# Side-chain swaps in a minibinder for a Streptomyces anti-sigma factor antagonist

The surface this binder covers is a patch of leucines and isoleucines on the target's helices, bordered by polar side chains, an arginine and loops bearing acidic residues. The target is an anti-sigma factor antagonist from Streptomyces, and the binder is a helical protein of 77 residues.

Target sequence: MIINREPHRSTAGFPVEVSEDTVTVRAGGEMDLVTADDLGHALAEALRHASPTRPVLVDFSQVTFCDSAGLNTLITARITAETNGTRIHLTGLNRQIHRLLEITGTLPLLTATT

Starting binder: QLAEFELNAIRALFEFFEENDDDDDDDDDKKMLLRFFKRGGNRSKIKKFLKELIEEDDDEEVEKAIEIAEKFLKELQ

Predicted structure:
Amino acid sequence: MIINREPHRSTAGFPVEVSEDTVTVRAGGEMDLVTADDLGHALAEALRHASPTRPVLVDFSQVTFCDSAGLNTLITARITAETNGTRIHLTGLNRQIHRLLEITGTLPLLTATT
Amino acid sequence: QLAEFELNAIRALFEFFEENDDDDDDDDDKKMLLRFFKRGGNRSKIKKFLKELIEEDDDEEVEKAIEIAEKFLKELQ
């Protein structure tokens, strides 16, 4: 009998999928102080595969909450991407998170596709 | 020091405290922003910033900001 080991979900981080045209990070749950390191590691992995013609797409469709630690992690990754001439943007924002980004003035920065 | 997005969030929260009474739709935005700061690692930075603001000049504009900052600190309890 073969024993299958499922990834450790509680601290495993967020999936990174590399395609020809994009690198996708699938976020989920709450982006906060507890999960910010996992998010940061996933974004760093995504940026290693990114290029000027292969932007990073962060899928927020399963994300329900984002605090200042989560947002700081996203901003830090966006700055890193800009330094390397690559792009990063969020998709799938729910209404509350969309409003949060509007209020903090980060919506254009984090949702621009060009 | 506070990041630009933190300052923008604080500025918005000050506007919500200044404009809103107890029963406005902006109460949801206020609650969201309070949770945004309470759960993040910057809560103590925000408290320090607000306390420094409270200790500033006695200009009338500063006095209104101090009143709002005191309400903000109470909510961050």
């Amino acid at each position: 009998m073969i024993i299958n080991r499922e990834p450790h979900r509680s601290t495993a981080g967020f999936p990174v999928e590399v395609s020809e045209d994009t690198v996708t990070v699938r976020a989920g749950g709450e982006m906060d102080l507890v999960t910010a390191d996992d998010l940061g590691h996933a974004l760093a992995e995504a940026l290693r595969h990114a290029s000027p013609t292969r932007p990073v797409l962060v899928d927020f469709s399963q994300v329900t909450f984002c605090d200042s630690a989560g947002l700081n992690t996203l901003i830090t990754a966006r700055i890193t991407a800009e330094t390397n001439g690559t792009r990063i943007h969020l998709t799938g924002l729910n209404r509350q998170i969309h409003r949060l980004l509007e209020i903090t003035g980060t919506l254009p920065l984090l949702t621009a596709t060009t | 020091q506070l990041a630009e997005f933190e300052l923008n969030a604080i500025r918005a929260l000050f506007e919500f405290f200044e404009e809103n009474d107890d029963d406005d739709d902006d109460d949801d935005d206020k609650k969201m922003l309070l949770r945004f700061f309470k759960r993040g690692g910057n809560r103590s930075k925000i408290k320090k910033f607000l306390k420094e603001l409270i200790e500033e000049d006695d200009d009338e504009e500063v006095e209104k900001a101090i009143e709002i900052a005191e309400k903000f600190l109470k909510e961050l309890q």

Every structure and binding outcome here is computed, not measured. Each round alters the template, meaning the best design so far. Residues belong to the binder unless assigned to the target.

1. Does A9E+A12R+R39Q favour binding or disfavour it? Prediction: It strongly disfavours it, and the binder cannot be placed reliably. In the template, Ala9 and Ala12 on helix 1 graze target Ile103, while loop residue Arg39 forms a salt bridge with target Glu30. Long charged side chains may fit poorly beside the isoleucine, and glutamine lacks the charge for the bridge.

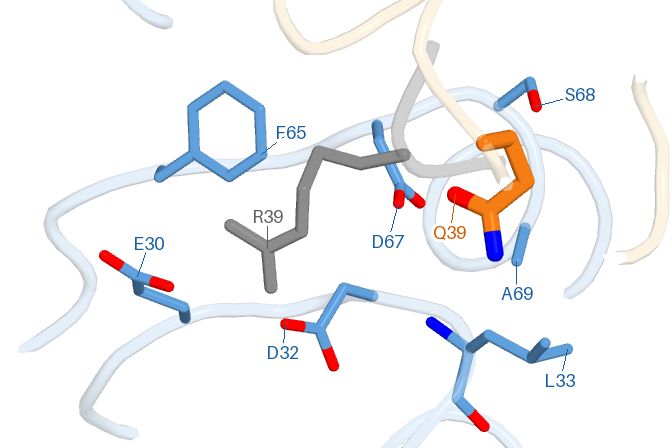
R39Q near target Glu30, Phe65 and Asp67, with the old side chain gray, the new one orange and target residues blue. Dashes in these pictures mark polar contacts in a single prediction; the description keeps to bonds found in a majority of the models.

2. Will the target be bound less tightly after A9G+F36Y+N42S? Prediction: Yes, far less tightly, with no dependable binding mode. Phe36 on helix 2 normally lies against target Asp67, Ser68, Leu71 and Leu100, and shares a backbone hydrogen bond with that serine. An added hydroxyl may be hard to bury there, and glycine may loosen helix 1. Asn42 has little contact to lose.

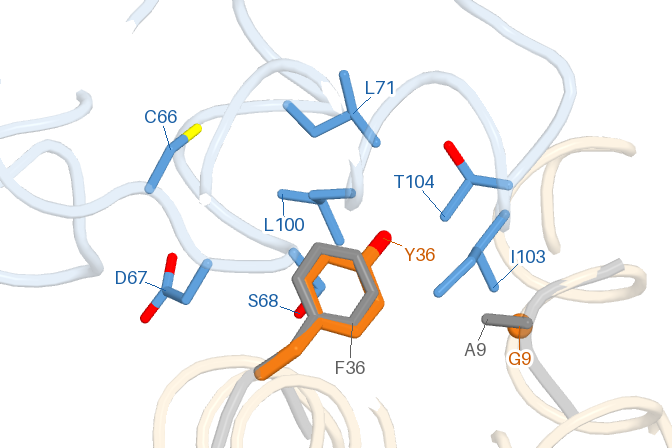
F36Y+A9G with target Ser68, Leu71, Leu100 and Ile103.

3. What's the effect of D29A+L33A+F36I on binding? Prediction: Strongly negative, leaving the complex uncertain. On the template's helix 2, Asp29 pairs with target Arg99 and Leu33 rests on target Ile103. The alanines remove a charge and nonpolar bulk, while branched isoleucine probably cannot reproduce the flat face of Phe36.

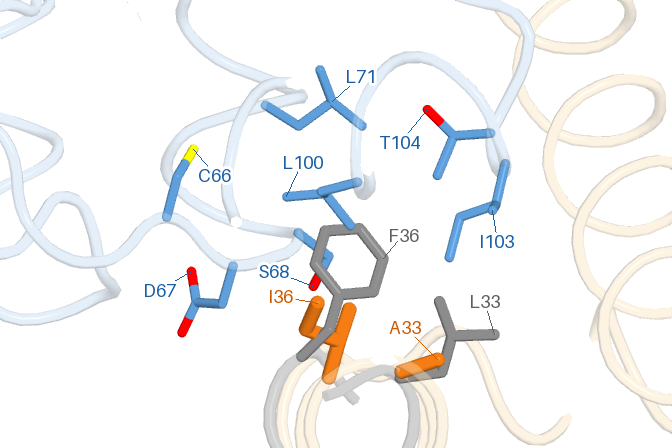
F36I+L33A with target Leu71, Leu100 and Ile103.

4. Would Q1P+F16Y+N42D strengthen the binder's grip? Prediction: No, it weakens it. Phe16 on helix 1 leans on target Ile103, whereas Tyr16 only brushes target Arg99. Position 1 stays out of contact and position 42 still skims target Ser68. The lost packing may contribute, even though Phe5 gains contact with target Thr106.

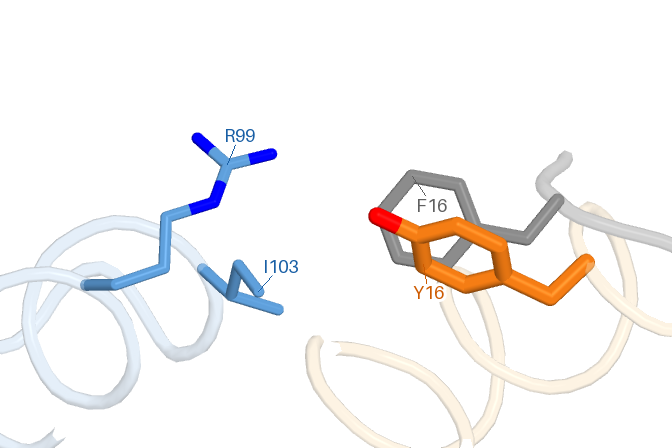
F16Y with target Arg99 and Ile103.

5. Could you tell me whether F5Y+M32T+F36H improves affinity? Prediction: No, affinity drops sharply, and no clear arrangement emerges. Phe5 on helix 1 ordinarily covers target Ser68, Leu71, Asn72 and Ile75, and Met32 on helix 2 meets target Gln96, Arg99 and Leu100. All three swaps add polarity where the template uses oily side chains, plausibly making burial costlier.

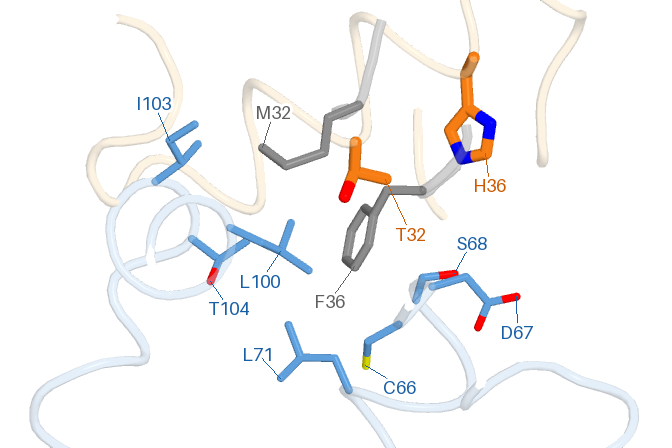
F36H+M32T overlaid on the template's pose, near target Leu71 and Leu100.

6. Does A9E+R35I+R39Y favour binding or disfavour it? Prediction: It heavily disfavours it, and the binder's position becomes uncertain. Arg35 on helix 2 and Arg39 both pair with target Glu30 and lie against target Phe65. Removing two positive charges while adding a negative one probably suits this acidic edge poorly.

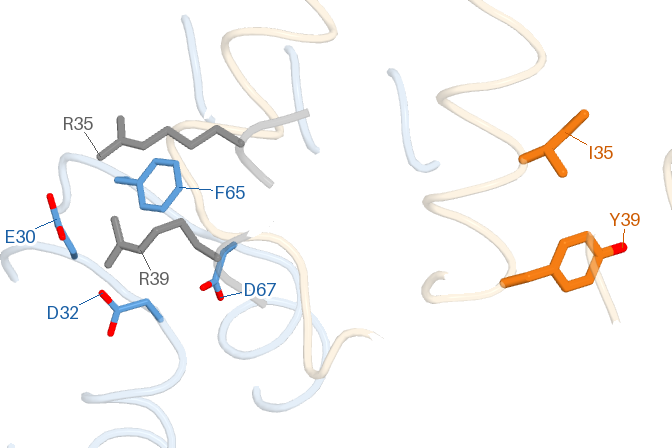
R39Y+R35I overlaid on the template's pose, near target Glu30 and Phe65.

7. Will the target be bound less tightly after E4P+F16M+D27E? Prediction: No, more tightly, and this becomes the template. Position 4 on helix 1 and position 27 on helix 2 make no lasting contact before or after, and Met16 touches target Ile103 more lightly than Phe16 does. The contacts do not explain the gain.

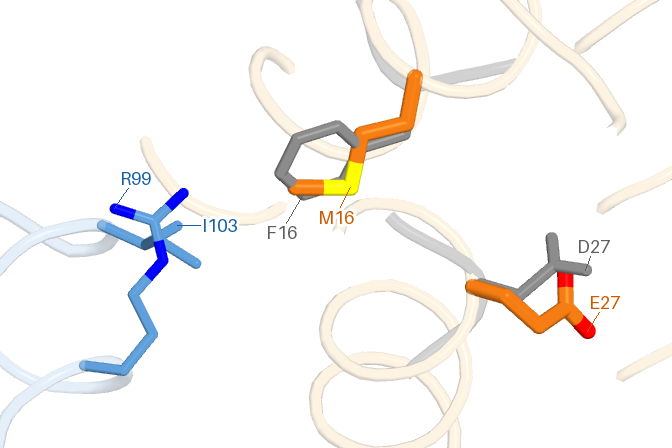
F16M+D27E with target Arg99 and Ile103.

8. What's the effect of F5Y+L33K+G40A on binding? Prediction: Very negative, without a trustworthy model of the complex. Lysine puts a charge where Leu33 meets target Ile103, and tyrosine adds a hydroxyl to the ring beside target Leu71. In the loop, Gly40 bonds through its backbone to target Asp67, in a shape alanine might resist. Any of these could matter.

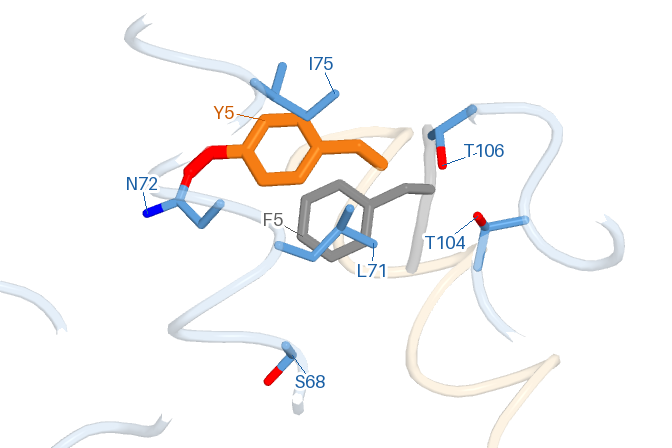
F5Y with target Leu71, Asn72 and Ile75.

9. Would F5M+D29H+N42V strengthen the grip? Prediction: No, it greatly weakens it, and the binder finds no settled position. The swaps remove the Phe5 ring and the negative charge facing target Arg99. In the current template, Asn42 on helix 3 also hydrogen-bonds to target Ser68, which a valine side chain cannot do.

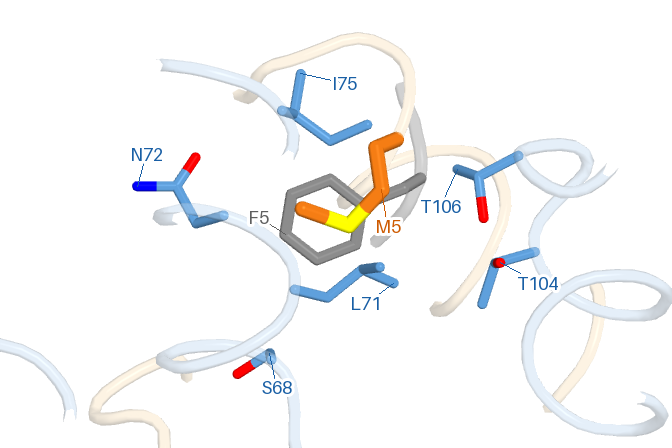
F5M with target Ser68, Leu71 and Ile75.

10. Does N8S+R35Y+F36N improve affinity? Prediction: No, affinity falls steeply, and the new contacts are unresolved. Asn8 on helix 1 normally sits against target Thr104 and hydrogen-bonds to its backbone. Serine may be too short to reach, but the simultaneous loss of the Arg35 charge and Phe36 ring could equally account for the fall.

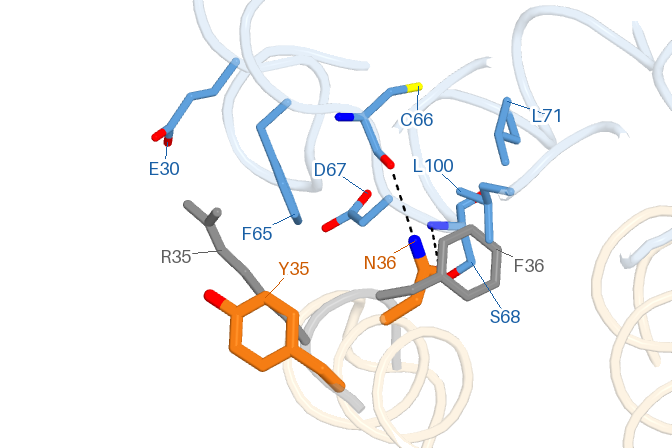
F36N+R35Y with target Glu30, Phe65, Leu71 and Leu100.

11. Does D29N+L33F+F36D favour binding or disfavour it? Prediction: It disfavours it severely, yielding no credible complex. Aspartate replaces a ring lying among target Leu71, Leu100 and Asp67, so it probably faces both burial and charge repulsion. Asn29 cannot keep the salt bridge to target Arg99, and Phe33 may crowd target Ile103.

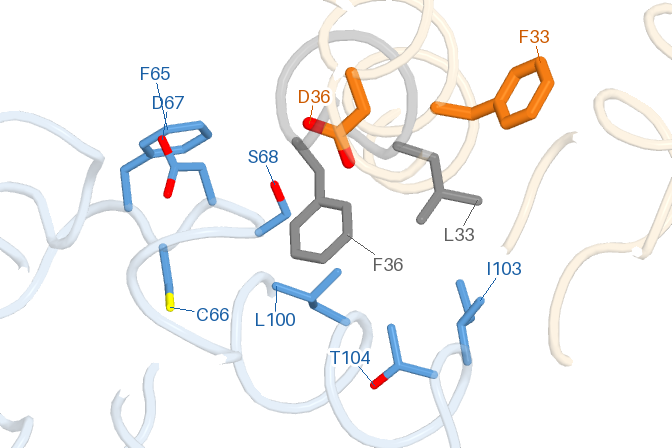
F36D+L33F overlaid on the template's pose, near target Asp67, Leu100 and Ile103.

12. Will the target be bound less tightly after N8L+D29F+M32V? Prediction: Yes, much less tightly, with the binder's placement in doubt. Leucine and phenylalanine cannot supply the hydrogen bond to target Thr104 or the bridge to target Arg99, and valine has less reach toward target Leu100 than methionine. Extra hydrophobic surface seems a poor substitute for matched partners.

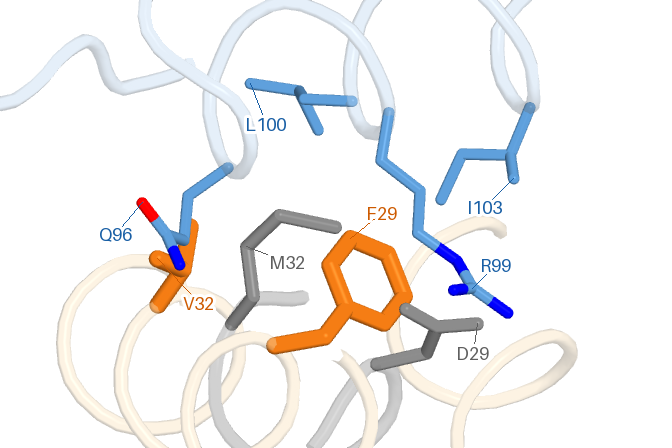
D29F+M32V with target Gln96, Arg99 and Leu100.

13. What's the effect of A9Q+R35F+R39Y on binding? Prediction: Sharply negative, with no well-defined interface. In this template both arginines pair with target Glu30, and Arg39 also reaches target Asp32. Aromatic rings might still lie against target Phe65 but cannot replace those charges. Gln9 may also be too large beside target Ile103 and Thr104.

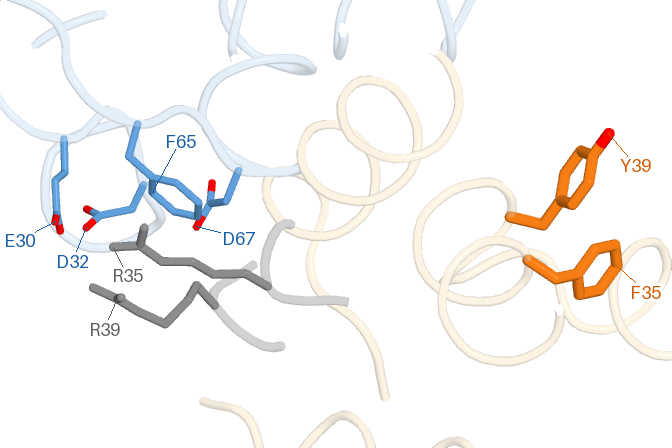
R39Y+R35F overlaid on the template's pose, near target Glu30, Asp32 and Phe65.

14. Would D25E+K45Q+D57E strengthen the grip? Prediction: Yes, it strengthens binding, and all three swaps enter the template. They lie on helix 2, helix 3 and a loop, respectively, without sustained target contact in either form. Elsewhere, Arg39 stops packing against target Phe65, and Gly40 and Asn42 lose their hydrogen bonds to the target. These losses leave the improvement unexplained.

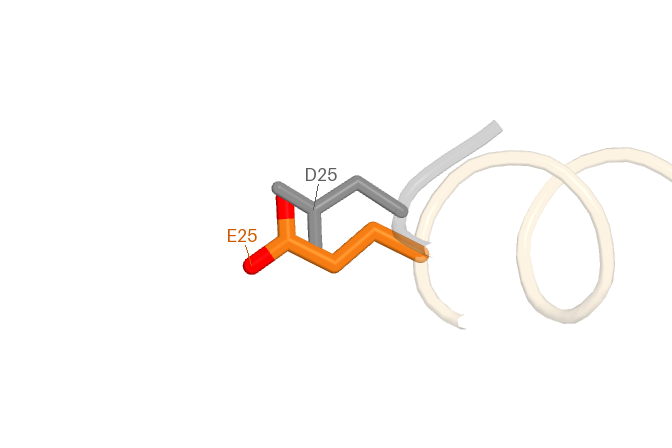
D25E, with no target residue close enough to draw.

15. Could you tell me whether D29A+R35H+F36V improves affinity? Prediction: No, affinity drops a long way, and the fit cannot be modelled reliably. Helix 2 gives up the charges that pair with target Arg99 and Glu30, histidine being mostly neutral. Valine probably fills too little of the space that Phe36 occupies by the target's leucines.

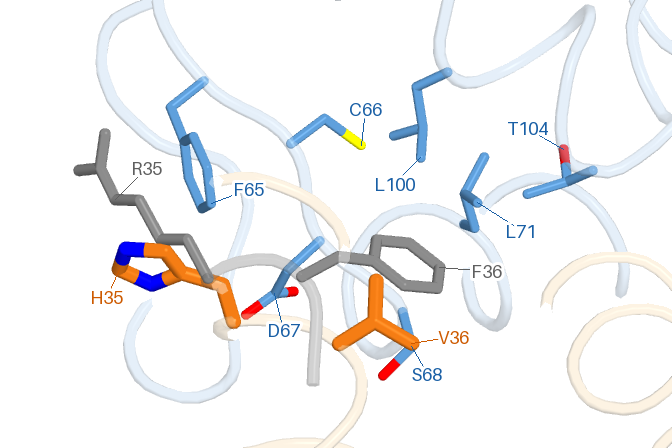
F36V+R35H with target Phe65, Leu71 and Leu100.

16. Does F5W+E6Q+N8R favour binding or disfavour it? Prediction: It strongly disfavours it. Trp5 meets the same target residues as Phe5, while position 6 on helix 1 loses its faint touch on target Ser68. Arg8 still rests on target Thr104 but lacks the hydrogen bond to its backbone. That loss or tryptophan's bulk may be responsible, although Arg39 and Gly40 recover the contacts lost in round 14.

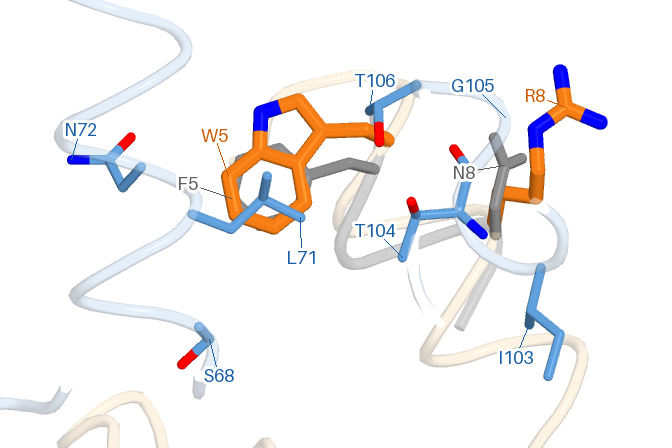
F5W+N8R with target Leu71, Asn72 and Thr104.

17. Will the target be bound less tightly after E6Q+D23S+G40Q? Prediction: No, more tightly, and the swaps are kept. Where Gly40 has no stable contact, Gln40 hydrogen-bonds to target Asp67 and the backbone of target Ala69, and lies against target Ser68. Gln6 now hydrogen-bonds to that serine, Phe5 loses contact with it, and loop position 23 stays off the interface. The two amides plausibly suit this polar rim, though neither is tested alone.

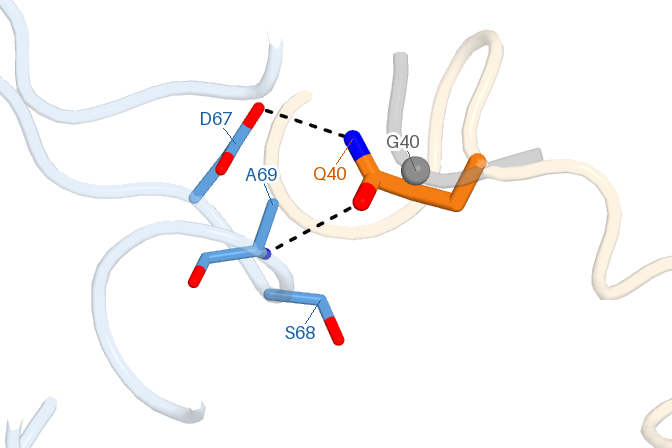
G40Q with target Asp67, Ser68 and Ala69.

The best design comes from round 17 and carries E4P+E6Q+F16M+D23S+D25E+D27E+G40Q+K45Q+D57E. It is predicted to bind far better than the starting binder, with a confidently modelled interface.

Final binder: QLAPFQLNAIRALFEMFEENDDSDEDEDDKKMLLRFFKRQGNRSQIKKFLKELIEEEDDEEVEKAIEIAEKFLKELQ

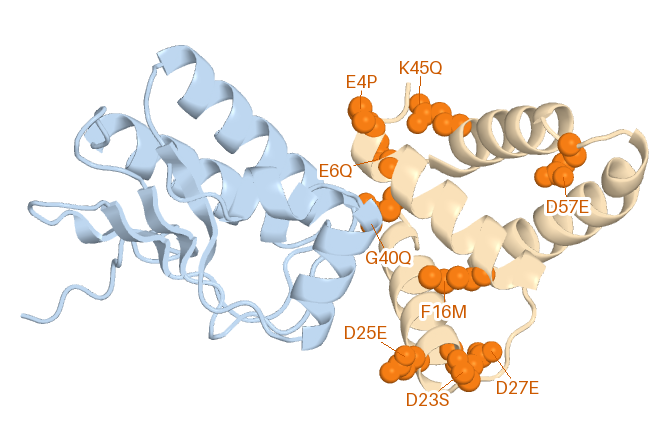
The whole final complex, with the target pale blue, the binder pale orange and side chains that differ from the start as orange spheres.

For this target, the predictions favour a nonpolar centre: Phe5 against target Leu71 and Ile75, Phe36 against target Leu71 and Leu100, Met32 against target Leu100, and Leu33 against target Ile103. Around it they favour complementary charges, with Asp29 facing target Arg99 and Arg35 facing target Glu30. Amides supply hydrogen bonds: Asn8 to target Thr104, Gln6 to target Ser68, and Gln40 to target Asp67 and Ala69.

Because the swaps come in threes, each position's preference is an inference. With that caution, the predictions favour keeping both phenylalanines and a small Ala9, and avoiding combinations that shrink the nonpolar centre, add polarity to it, remove its flanking salt bridges or give up Asn8's bond to the target backbone.